The target is large ribosomal subunit protein bL17c: MRHGNGLRKLNRTSEHRQAMLRNMMNSLITHEAIKTTLPKAKELRRVVEPMITLAKQSTVANRRLAFARLRDQDSVKKLFDELGPRYKTRPGGYTRILKMGFRVGDNAPMAFVELVDRPEPVAAAAVEEKTAS

The starting nanobody, numbered sequentially along its chain: AVQLQASGGGFVQPGGSLRLSCAASGFTFILNIMGWFRQAPGKEREFVSYIRLRSGTTYYEDSVKGRFTISRDNSKNTVYLQMNSLRAEDTATYYCAAIYESGGIIIVRIYWGQGTQVTVSS

In silico complex, binder last:
């Protein structure tokens, strides 16, 4: 086999890509809407929607699996405490990808990714009117 | 809270025209983008057009280029979508969106209006 260098290079690229996807999953779980390139948005959907499906059943095994992939306790907590229950009756399609033009410089196609059916915070509506902070 | 009031939808025959408007109020921050998205029953919400409020730069989905024109009136915090040469495939609920994005950060906040129905049928 004369492809060892290609395999090594591919492995480093794969590790960087997996870390990027993990960071995007954690950001989407935390903020519920993010921007990225369109190809990364499609990849993010592919990896994050199974995580939300996993979170519908809050077992020790499922929490361990989620932590192994997210490596962030706050993300796992929110995933199981908020997102799993939120989408319990939804069979899938927890995210929406919104095409948002092209980035200056390299002309990369951009997108926003958001969770569907986000609840409106009651406290935020009242606070925003009175305190504006 | 940010409030988006969309209007101008209705029933129209193929080849007809409609003009949608969306007024934004109640925001305490600078919005970057306003635009229009649409959703037919059973389909994902799709991009139609948006405008960057500071620069005036506009973007259109390929299927609406040449037929739809987005414009803004910053003094009224309002955007308009002129829809010409309407087709049956344009039938959808049209949602106004306002978007805040932090420069250099991947975090965004998207505000949706309640939607206005556009129906194109004989």

All structures and binding outcomes here are computed predictions, and none has been measured.

The first mutant is p.Ile99Asn, in CDR3, where the isoleucine rests against target Phe112. The predicted effect is strongly negative. The mutant has no reliable placement on the target, probably because a polar amide is a poor substitute for a hydrocarbon side chain beside an aromatic ring. The starting sequence remains the working design, on which the next mutant is built.

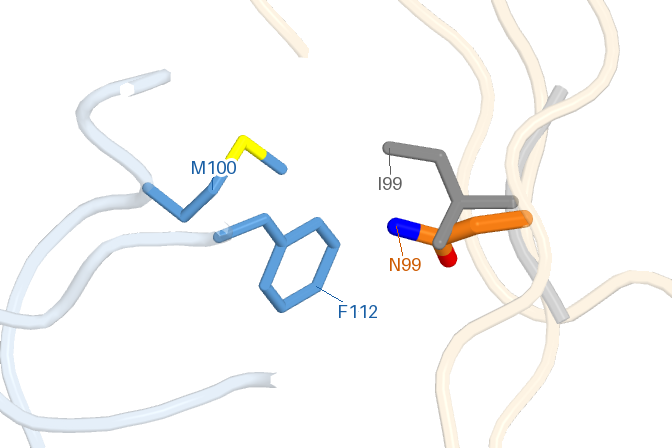
The p.Ile99Asn mutant laid onto the earlier pose near target Met100 and Phe112, with the old side chain gray, the new one orange and target residues blue. Here and below, any dashes link polar atoms that lie close in one sampled model; the discussion ignores those that don't recur across predictions.

Next is p.Ile106Asp, also in CDR3. Ile106 touches target Ile34 and makes a backbone-to-backbone hydrogen bond with target Lys35, both on a strand. This mutant outperforms the working design in silico. The binder shifts, keeping the hydrogen bond but giving up the Ile34 contact. A backbone bond needs no hydrophobic side chain, so a small polar residue may fit this spot more comfortably. Asp106 is carried forward.

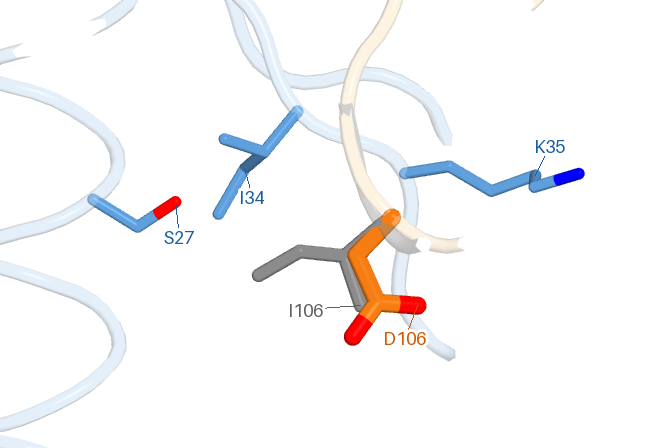
The p.Ile106Asp swap with target Ser27, Ile34 and Lys35.

A double mutant combines p.Ile33Leu in CDR1 with p.Asp106Ile. Binder Ile33 lies against target Met100, while Asp106 holds the backbone bond to target Lys35. The pair underperforms badly in silico and is dropped. No dependable pose emerges. Undoing the aspartate could contribute, as could leucine's different branching beside the methionine, but this mutant cannot separate the two.

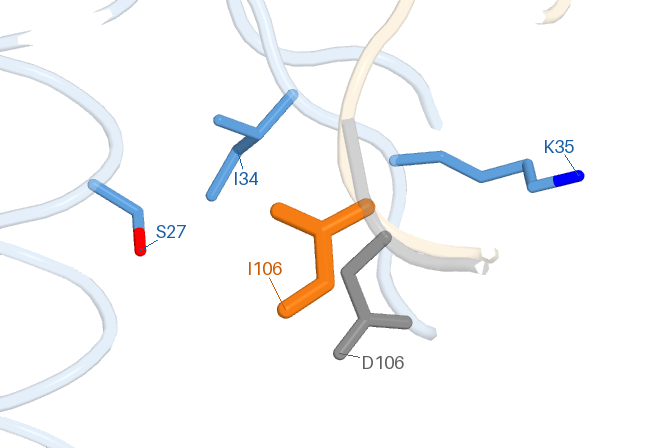
The p.Asp106Ile swap with target Ser27, Ile34 and Lys35.

In CDR2, p.Tyr50Arg replaces a tyrosine that leans on target Met100 and hydrogen-bonds to its backbone. The predicted effect is large and negative, so Tyr50 stays. Arginine makes both kinds of contact too, but the binder moves: its Tyr59 gains contact with target Gly101, Ile110 loses a backbone hydrogen bond to target Arg118, and Trp112 no longer packs against target Glu114. A flexible, charged chain may hold the binder in position less well than a flat ring, with costs elsewhere in the interface.

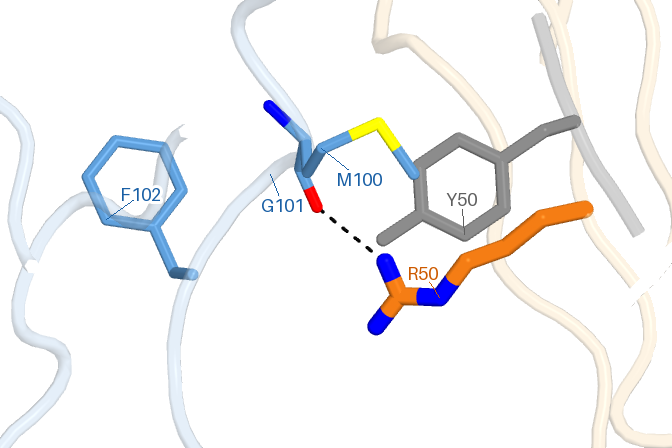
The p.Tyr50Arg swap beside target Met100, Gly101 and Phe102.

Two CDR3 swaps come together in p.Asp106Leu and p.Ile110Lys. Asp106 pairs with the backbone of target Lys35, and Ile110 sits against target Phe112 and Glu114 while making its backbone bond to Arg118. In silico, this mutant underperforms by a wide margin and is set aside. Its binding geometry is uncertain. Lysine may bring charge into a spot suited to hydrocarbon, and leucine makes position 106 hydrophobic again, but neither can be blamed alone.

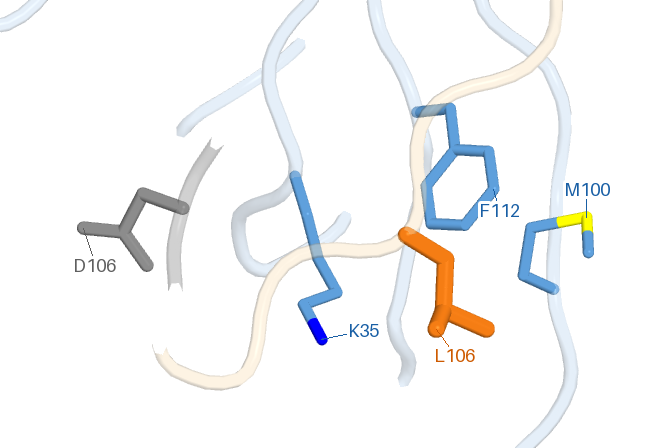
The p.Asp106Leu swap, with the mutant laid onto the earlier pose, and target Lys35, Met100 and Phe112.

Another pairing, p.Glu101Asp with p.Ile110Val, shortens two CDR3 side chains by a carbon each. Glu101 forms a salt bridge with target Lys35, and Ile110 covers target Phe112 and Glu114. The predicted effect is strongly negative, and neither swap is kept. Asp101 retains the bridge and also packs against Lys35. Val110 keeps the backbone bond to target Arg118, but touches target Leu98 in place of Phe112 and Glu114. That lost packing is a plausible cause, though the shorter acid could matter too.

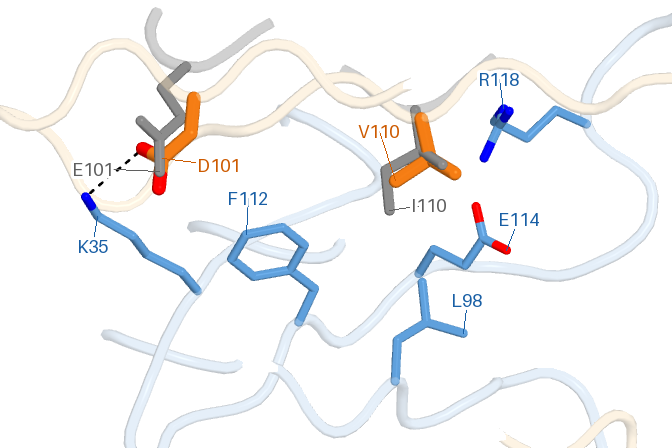
The p.Glu101Asp and p.Ile110Val swaps among target Lys35, Leu98, Phe112, Glu114 and Arg118.

Still in CDR3, p.Ser102Tyr is tried with p.Ile107Val. Ser102 has no consistent target partner, while Ile107 touches His31 on a target helix. The predicted effect is positive, and both swaps join the working design. The pose adjusts, Val107 still meets His31, and Tyr102 finds no lasting contact here. These contacts do not explain the gain or show which swap supplies it.

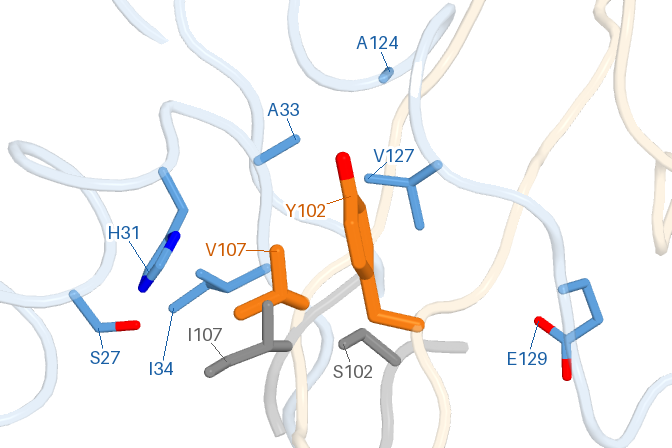
The p.Ser102Tyr and p.Ile107Val swaps with target residues including His31, Ile34, Val127 and Glu129.

With p.Ile110Trp, a double ring replaces the isoleucine lying against target Phe112 and Glu114. The mutant underperforms severely in silico, so Ile110 is retained. It cannot be placed on the target with confidence. Tryptophan is probably too bulky, which suggests that this site selects for shape as well as hydrophobicity.

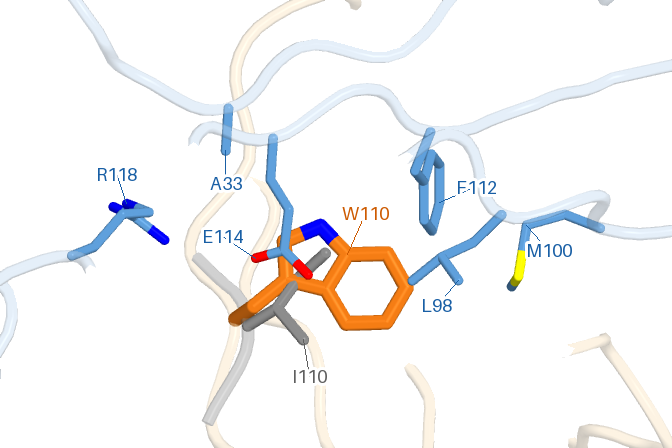
The p.Ile110Trp swap with target residues including Leu98, Phe112, Glu114 and Arg118.

The next mutant carries p.Arg54Leu in CDR2 and p.Tyr111Phe in CDR3. Arg54 makes no persistent contact, and Tyr111 only grazes target Ala124 and Ala125. A large negative effect is predicted, and both swaps are discarded. No convincing pose remains, which such sparse contacts do not account for. Removing polar groups might disturb the loops themselves, but that is a guess.

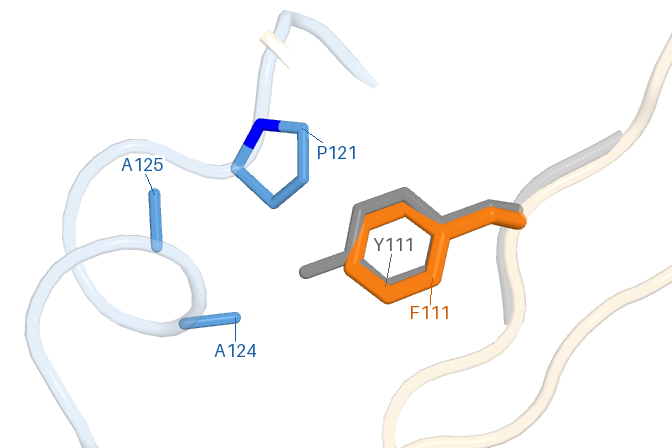
The p.Tyr111Phe swap, with the mutant overlaid on the earlier pose, near target Pro121, Ala124 and Ala125.

The swap p.Asp106Asn removes the charge from a residue that now both touches target Lys35 and bonds to its backbone. The predicted effect is about neutral, and Asp106 stays. Asparagine keeps both interactions despite a shift in pose. It is tempting to assume that an aspartate near a lysine works through charge, but this result suggests that being small and polar is enough.

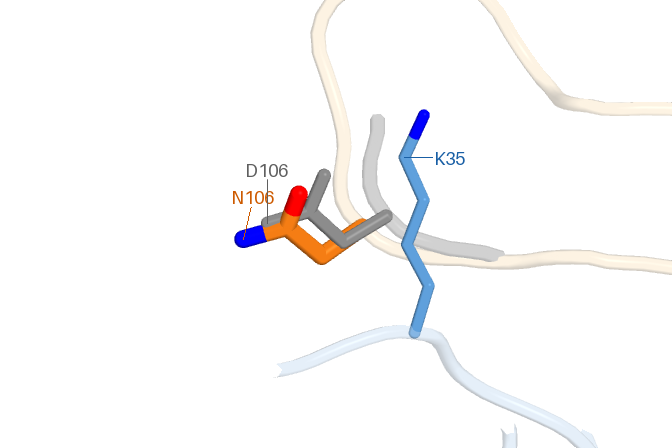
The p.Asp106Asn swap beside target Lys35.

At the same position, p.Asp106Ile on its own replaces the aspartate at target Lys35 with the starting residue. This mutant falls far short of the working design in silico and is not kept. It has no trustworthy pose, although the starting design did dock with isoleucine here. Together with the aspartate and asparagine results, this points to a preference for a compact polar side chain, whose importance may depend on the surrounding loop.

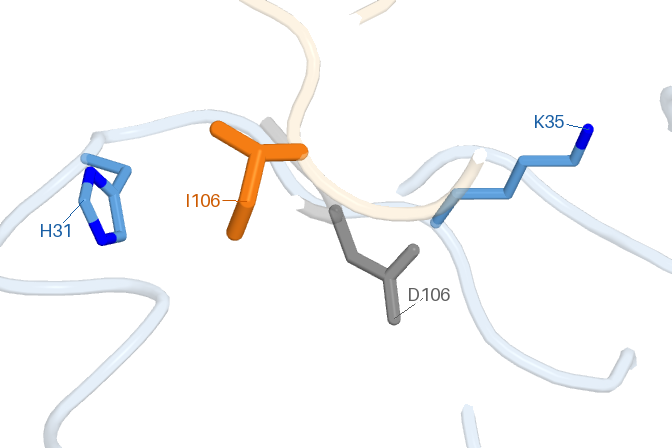
The p.Asp106Ile swap with target His31 and Lys35.

Then p.Tyr102Ala removes a CDR3 ring that has no stable contact with the target. The predicted effect is negative, so the tyrosine remains. Alanine has no regular partner either, leaving the contacts uninformative. The ring seems to contribute something, perhaps by influencing the shape of the loop.

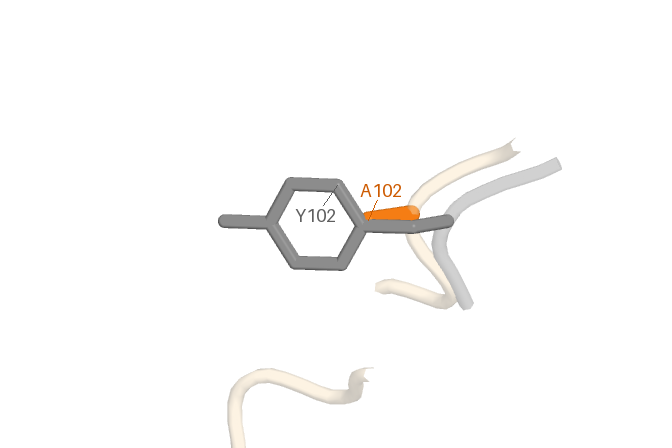
The p.Tyr102Ala swap, with the old binder laid onto the new pose and no target residue close enough to draw.

Next door, p.Gly103Pro changes a glycine that also lacks a regular target partner. In silico it outperforms the working design and takes its place. Proline adds no consistent contact, and binder Val108 stops touching target Lys35. Since proline restricts the backbone where glycine leaves it free, the gain may come from holding CDR3 in a suitable shape.

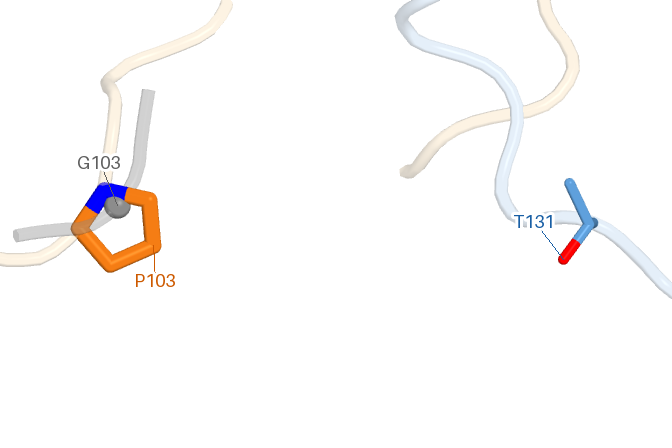
The p.Gly103Pro swap with target Thr131.

Further along CDR3, p.Arg109Ile replaces an arginine that forms a salt bridge with target Glu128 but also sits near the positive charge of target Arg118. The prediction is essentially unchanged, and Arg109 stays. Isoleucine settles against target Pro121, Ala123 and Ala124 in a shifted pose, and binder Val108 regains contact with target Lys35. New packing and relief from repulsion may roughly offset the lost bridge.

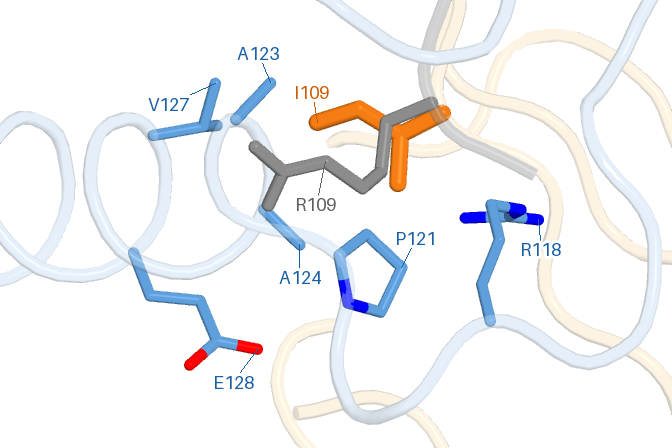
The p.Arg109Ile swap with target residues including Arg118, Pro121, Ala123, Ala124 and Glu128.

In CDR1, p.Phe29Met alters a residue with no sustained target contact. The predicted effect is close to neutral, so Phe29 is kept. The pose moves, but methionine finds no steady partner either, suggesting that this side chain matters little to the interface.

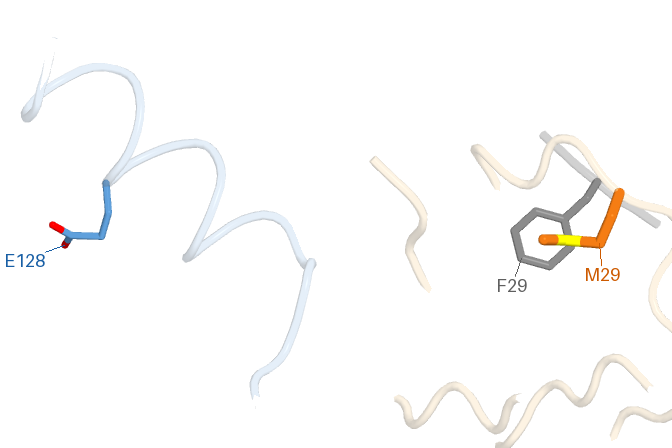
The p.Phe29Met swap with target Glu128.

Back in CDR3, p.Val108Ala trims a valine that nestles against target Ala33, Ile34 and Phe112 and shares a backbone hydrogen bond with Ala33. The mutant underperforms in silico, and Val108 stays. Alanine preserves the hydrogen bond and the Phe112 contact but loses the packing against Ala33 and Ile34. Binder Glu101 now reaches target Phe112, apparently without making up for the missing methyl groups.

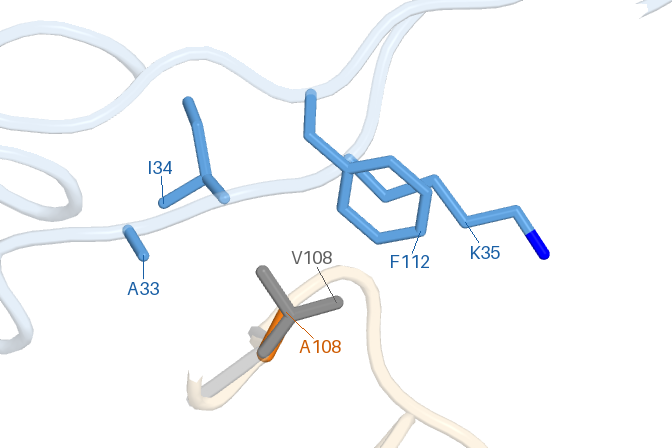
The p.Val108Ala swap among target Ala33, Ile34, Lys35 and Phe112.

The best design of the series carries p.Ser102Tyr, p.Gly103Pro, p.Ile106Asp and p.Ile107Val. It far outperforms the start in silico, and its interface is modelled with confidence.

Its sequence is: AVQLQASGGGFVQPGGSLRLSCAASGFTFILNIMGWFRQAPGKEREFVSYIRLRSGTTYYEDSVKGRFTISRDNSKNTVYLQMNSLRAEDTATYYCAAIYEYPGIDVVRIYWGQGTQVTVSS

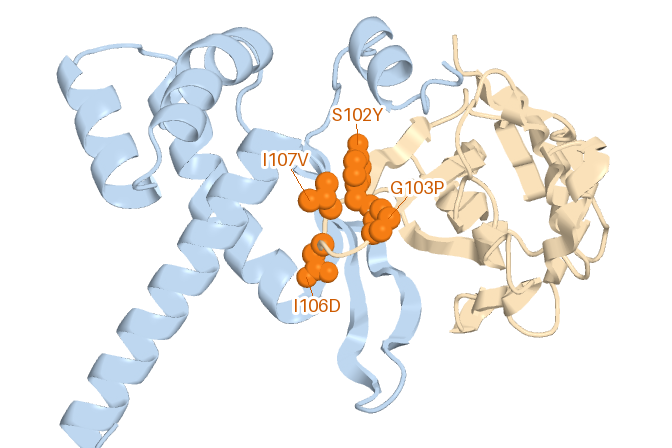
The whole final complex, with the target pale blue, the binder pale orange and side chains that differ from the start as orange spheres.

Against this target, the predictions favor closely fitted hydrophobic cover for the strand residues Leu98, Met100 and Phe112. Binder Ile99, Val108 and Ile110 gather around target Phe112, where branched aliphatic side chains fare best among those tried. Binder Ile33 and the aromatic Tyr50 cover target Met100. The framework adds Phe37 on target Leu98 and Met100, Phe47 on target Lys99, Trp112 on target Leu98 and Glu114, and a salt bridge from Glu44 to target Arg45, though no mutant tests these.

Along the target strand from Ala33 to Lys35, the favored arrangement is backbone pairing through binder positions 106 and 108, with aspartate or asparagine at 106 and a salt bridge from binder Glu101 to Lys35. The predictions also prefer proline at binder position 103 and tyrosine at 102, which hydrogen-bonds to target Glu128 in the final model. Binder positions 29 and 109 each tolerate the alternative tried. What the predictions disfavor is a polar residue at 99, arginine at 50, isoleucine at 106, a smaller side chain at 108 and a bulky ring at 110.